# Reshaping a minibinder against Halomonas formate dehydrogenase

The starting design is a 70-residue helical minibinder that lays its second and third helices, and the loop between them, against a largely helical surface of formate dehydrogenase from Halomonas.

Target sequence, possibly a single domain of the enzyme: MLTNNDANLIRMTNQIATNLGGGRDEETAAAAVCRHLETFWARPMKQRLVANLALEGVEFSPLARRATTLLAAKLSEQQSITR

Starting binder: MSKEEIKEELKAKAVRLIEEKAKRSGKPYDEEKVMRLFDSFFDTLQSNAKDLESLGDDFDFIVSDVFGML

All structures and binding outcomes here come from computation, and none has been measured.

Target M12 sits in the middle of the interface, surrounded by binder F41, T44, L45 and F61. Along helix 2, binder S40 and T44 hydrogen-bond to target Q15, and binder L37 touches target N19. On helix 3, binder D65 hydrogen-bonds to target H36 and W41, while binder M69 rests among target I16, N19, L20 and H36. Substitutions always refer to the binder, and each mutant is built on the running best, initially this design.

## T44D/D65I

Besides its bond to target Q15, binder T44 leans on target R11 and M12, while binder D65 engages target H36 and W41. The T44D/D65I mutant is predicted to bind less avidly than the running best, and is set aside.

The new aspartate forms a salt bridge with target R11 and a backbone hydrogen bond to N8, and the isoleucine touches target H36 and F40. These gains probably fail to repay the lost hydrogen bonds to target Q15, H36 and W41, though the cost cannot be divided between the substitutions.

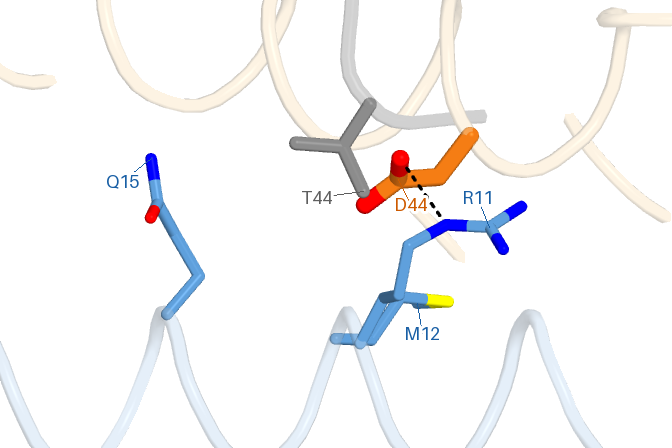
T44D beside target R11, M12 and Q15, with the old side chain gray, the new one orange and target residues blue. Dashes in these pictures mark polar contacts in a single prediction; only those that persist from model to model count as bonds in the text.

## S54E/F61V

On helix 3, binder S54 has no lasting contact, whereas F61 lies against target M12, W41 and M45. Compared with the running best, S54E/F61V produces tighter predicted binding, and both substitutions are carried forward.

The valine keeps target M45 and meets M1 and L2, while the glutamate only grazes target T3. Binder D58 also reaches target L2, and binder D65 reaches target I16. A less bulky residue at position 61 may let the helix settle better, but neither change is tested alone.

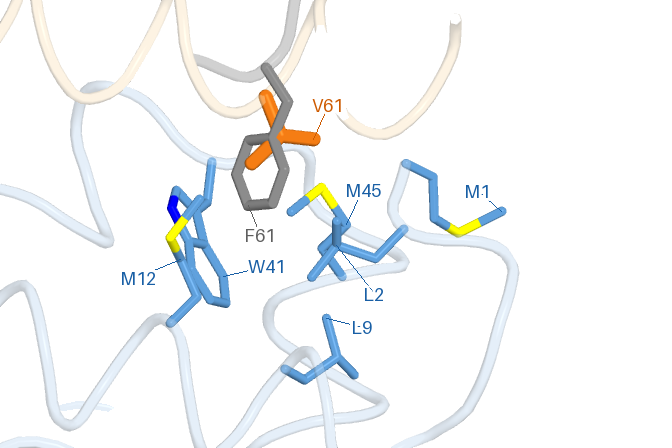
F61V among target M1, L2, L9, M12, W41 and M45.

## S40Q/S64R/D65S

Binder S40 hydrogen-bonds to target Q15, and binder S64 to the backbone of target F40. Binder D65 bonds to target H36 and W41 and touches I16. The modelled S40Q/S64R/D65S complex holds together more tightly, so this mutant becomes the running best.

The glutamine bonds to target N19. The arginine keeps the backbone bond and extends over target A42 and M45, and the new serine retains only the bond to target W41. Nearby, binder D58 gains a bond to target N8. Broader coverage and less crowding at position 65 could both contribute.

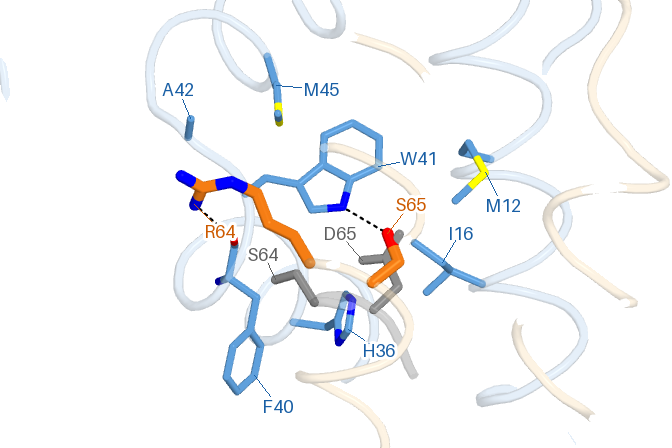
D65S and S64R with target H36, F40, W41, A42 and M45.

## S65N

Binder S65 hydrogen-bonds to W41, in a loop of the target. The calculations indicate that S65N disfavors complex formation, so serine stays.

The asparagine actually touches more, bonding to target H36 and W41 and meeting M12. However, the binder shifts, and its loop residue Q46 lets go of target N8 and R11. The larger side chain seems to fit only at the expense of contacts elsewhere.

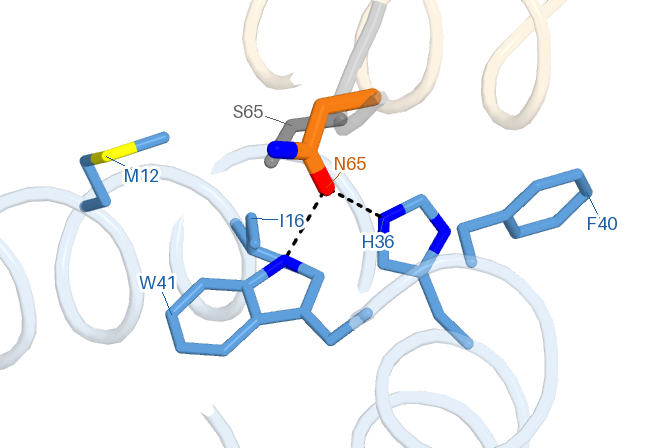
S65N among target M12, I16, H36, F40 and W41.

## L45F/R64E

In the binder's loop, L45 sits against target N8 and M12, while on helix 3, binder R64 spans target F40, A42 and M45. L45F/R64E seems to diminish predicted affinity sharply, and is dropped.

The phenylalanine keeps the leucine's partners. The glutamate touches target F40 but loses the backbone bond and the reach to A42 and M45. Extra bulk in the loop, a poorly placed negative charge, or both could be responsible.

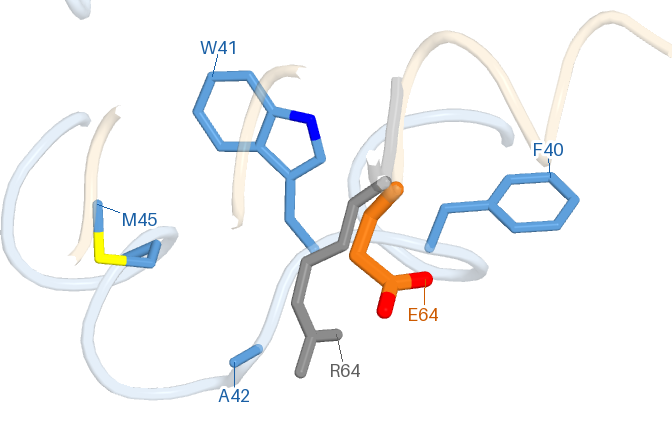
R64E beside target F40, W41, A42 and M45.

## R64A

Binder R64 bonds to the backbone of target F40 and covers A42 and M45. Judged against the running best, the predicted effect of R64A is about neutral, and arginine is retained.

The alanine scarcely reaches target F40, but binder D57 now meets target M45 and forms a salt bridge with target R48. Either the arginine's contacts are worth little, or the new ones compensate.

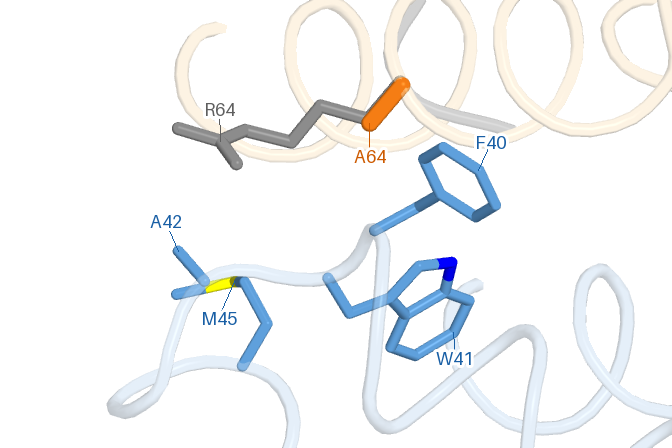
R64A beside target F40, W41, A42 and M45.

## V61M

In the running best, binder V61 faces a hydrophobic patch of target L9, M12, W41 and M45. The V61M mutant is expected to bind about as well, so valine stays.

Methionine keeps all these partners and adds target N8. The patch appears to accept either a compact or a flexible aliphatic side chain, with no evident reward for extra reach.

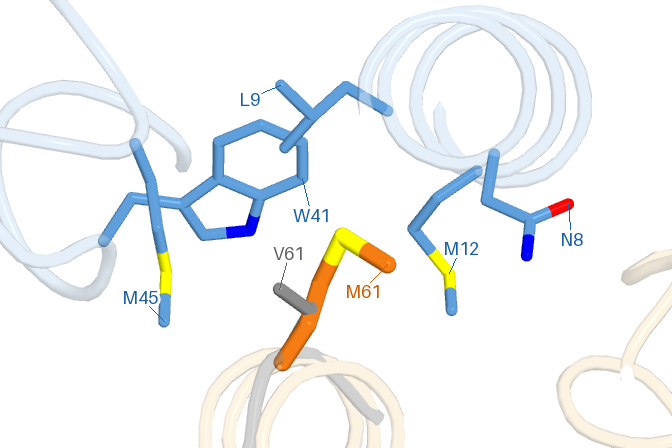
V61M among target N8, L9, M12, W41 and M45.

## D58F/R64S/M69I

Binder D58 hydrogen-bonds to target N5 and N8, binder R64 spans target F40, A42 and M45, and binder M69 contacts target I16, N19, L20 and H36. D58F/R64S/M69I produces looser computed binding than the running best, and is not kept.

The phenylalanine gives up those hydrogen bonds and merely brushes target M45 and R48. The serine preserves the bond to the backbone of target F40, but the isoleucine reaches only target N19. Binder Q40 and Q46 also lose hydrogen bonds. Since alanine is tolerated at position 64, the other two substitutions are the likelier causes.

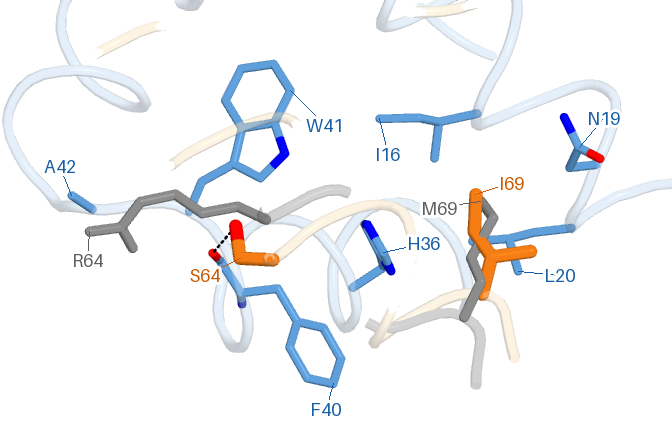
M69I and R64S with target I16, N19, L20, H36, F40 and A42.

## Q46I/S65D/M69L

Binder Q46 makes backbone hydrogen bonds to target N4 and N8 and also bonds to R11. Binder S65 bonds to target W41, and binder M69 lies in the patch around target I16. The Q46I/S65D/M69L complex is predicted to be far weaker than that of the running best, which stands.

The isoleucine makes no lasting contact, and the leucine misses target I16. The aspartate bonds to target H36 and W41, yet binder V61 loses target L9 and W41. A released loop and renewed crowding at position 65, reminiscent of S65N, plausibly add up.

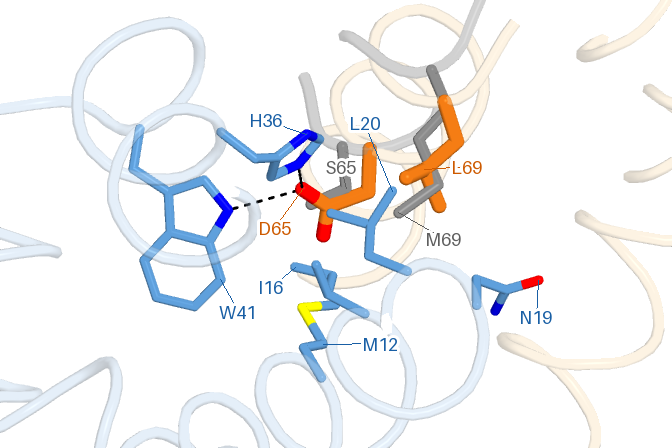
M69L and S65D among target M12, I16, N19, L20, H36 and W41.

## L45H/Q46Y/D60I

Binder L45 and Q46 hold the loop against target N4, N8, R11 and M12, and binder D60 touches target M45. The calculations indicate that L45H/Q46Y/D60I strongly disfavors complex formation, and it is discarded.

The mutant cannot be placed reliably on the target, so there are no new contacts to interpret. Putting rings at adjacent loop positions may spoil their fit, although D60I could contribute too.

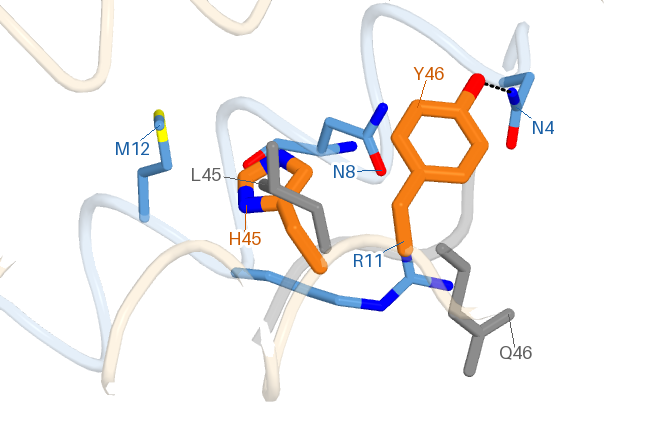
L45H and Q46Y with target N4, N8, R11 and M12.

## R64Y

Binder R64 runs across target A42 and M45 and bonds to the backbone of F40. R64Y seems to diminish modelled affinity, so arginine remains.

Tyrosine keeps only target M45. Binder D57 pairs with target R48, as it does in R64A. Because alanine also loses the backbone bond without penalty, the likelier problem is a rigid ring that sits awkwardly beside the target's loop.

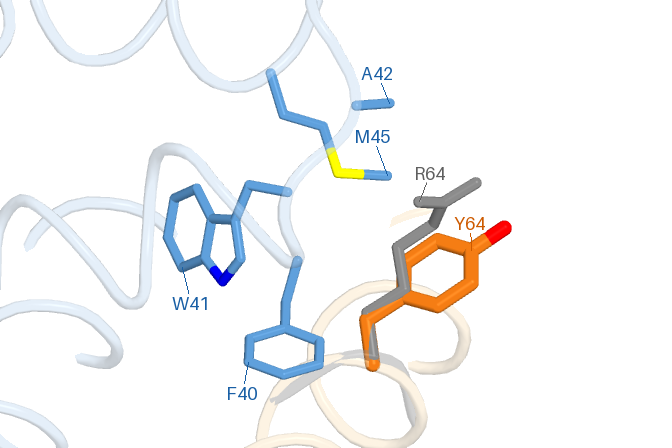
R64Y beside target F40, W41, A42 and M45.

## L45Q/M69D

Binder L45 covers target N8 and M12, and binder M69 covers target I16, N19, L20 and H36. The predicted effect of L45Q/M69D is a large reduction in binding, leaving the running best unchanged.

No dependable binding geometry emerges. Both substitutions put polar groups where nonpolar side chains cover partly hydrophobic surface, and stripping water from them, especially the aspartate, is probably costly. Their separate effects are unknown.

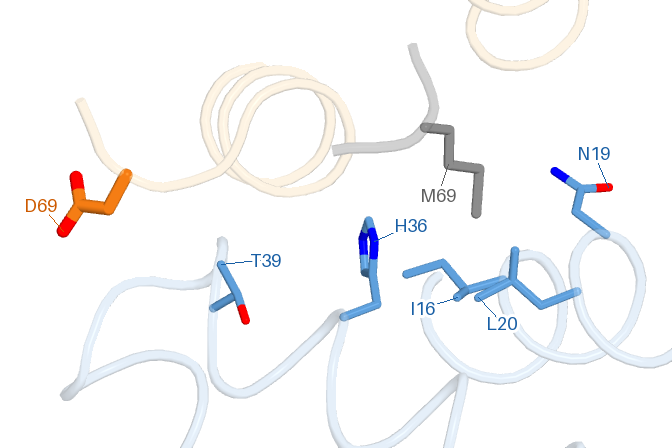
M69D, with the mutant laid onto the earlier design's pose, near target I16, N19, L20, H36 and T39.

## Q46I/F67H/M69L

Binder Q46 bonds to target N4, N8 and R11, binder F67 rests against target F40, and binder M69 reaches target I16 and its neighbors. The Q46I/F67H/M69L mutant is expected to bind less avidly than the running best, and is set aside.

The histidine keeps target F40, but again the isoleucine disengages and the leucine misses target I16. New contacts, including binder K27 with target F40, apparently do not compensate. The loss is milder than with Q46I/S65D/M69L, which suggests that S65D adds to the damage there.

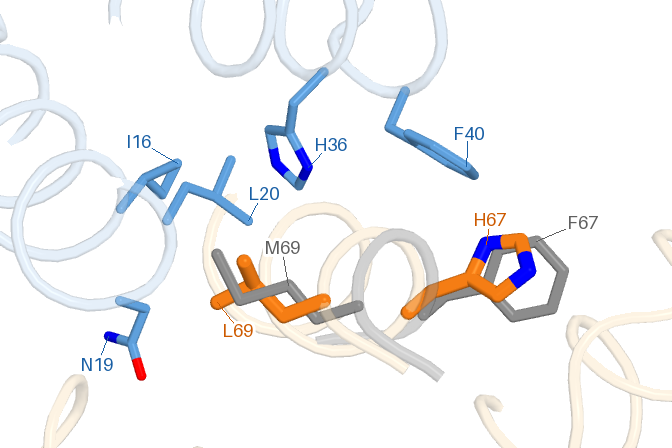
M69L and F67H with target I16, N19, L20, H36 and F40.

## L45F

Binder L45, lying against target N8 and M12, now changes alone. L45F produces looser predicted binding than the running best, so leucine stays.

The ring touches the same residues, but binder Q46 loses its bond to target R11, and binder M69 loses target H36. Extra bulk probably nudges the binder out of its seat. The larger loss with L45F/R64E suggests that the glutamate carries its own cost.

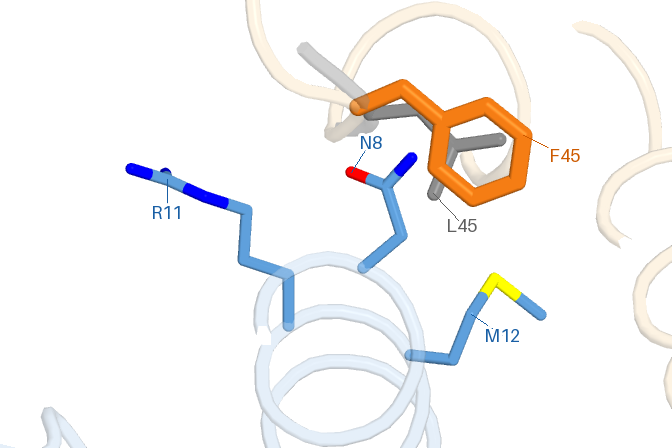
L45F beside target N8, R11 and M12.

## D58L

Binder D58 hydrogen-bonds to target N5 and N8. The modelled D58L complex holds together more tightly, and this mutant becomes the running best.

Leucine lies against the same asparagines without hydrogen bonds, and binder E54 now touches target N5, although binder D60 and R64 lose target M45. The aspartate's bonds may not repay the cost of partly burying its charge. Shape may matter too, since the phenylalanine in D58F/R64S/M69I does not settle against these asparagines.

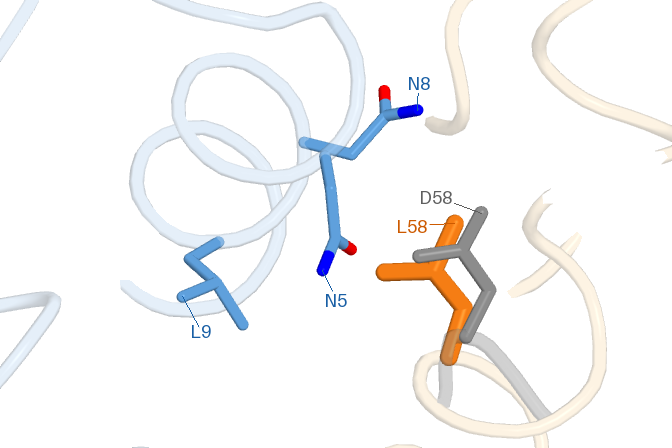
D58L beside target N5, N8 and L9.

## I18V/V34A

Binder I18, on helix 1, and V34, on helix 2, have no persistent contact with the target. The calculations indicate that I18V/V34A disfavors complex formation, and neither substitution is kept.

The smaller residues also stay clear of the target. Binder E54 loses target N5, while binder Q40 and S47 gain bonds to target Q15 and N8, respectively. These contacts do not explain the result. Trimming both side chains may loosen the binder's own fold.

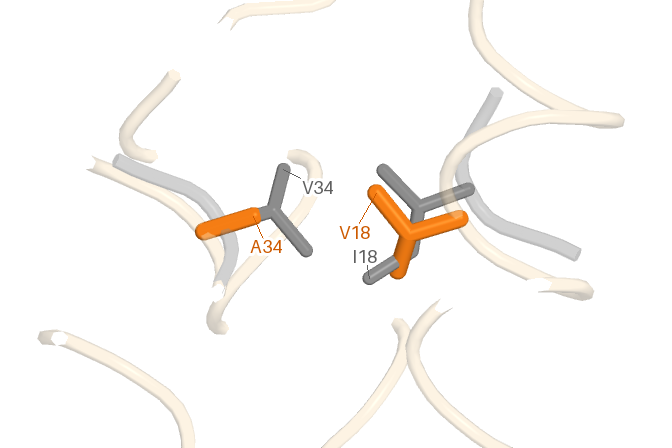
I18V and V34A in the binder, with no target residue close enough to be drawn.

## What this target wants from a binder

The best design overall carries S40Q/S54E/D58L/F61V/S64R/D65S. It is predicted to bind far better than the start, and its interface is modelled with confidence.

Final binder: MSKEEIKEELKAKAVRLIEEKAKRSGKPYDEEKVMRLFDQFFDTLQSNAKDLEELGDLFDVIVRSVFGML

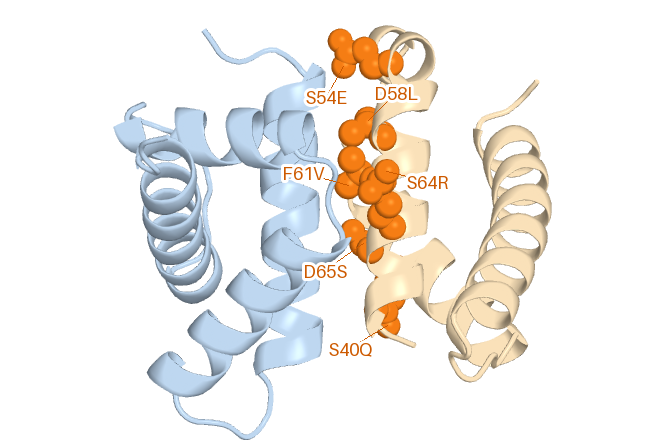
The whole final complex, with the target pale blue, the binder pale orange and side chains that differ from the start as orange spheres.

The predictions favor a hydrophobic center around target M12, supplied by binder F41, L45, V61 and I62, although F41 and I62 are never varied. Aliphatic side chains do well: leucine at binder position 45, valine or methionine at 61, and leucine at 58 against target N5 and N8. Methionine appears best at binder position 69, where it reaches target I16, N19, L20 and H36, though it is only ever replaced alongside other changes.

Around that center, they favor binder Q46 holding target N8 and R11, a small serine at binder position 65 bonding to target W41, and possibly binder Q40 bonding to target N19. Binder position 64 accepts arginine or alanine.

They argue against phenylalanine at binder position 45, tyrosine and probably glutamate at 64, and larger residues at 65. On the evidence of combined substitutions, they also discourage polar residues at 45 and 69, replacing Q46, and trimming the binder's hydrophobic residues away from the interface. Extra hydrogen bonds alone do not ensure better predicted binding, particularly when making them displaces the rest of the binder.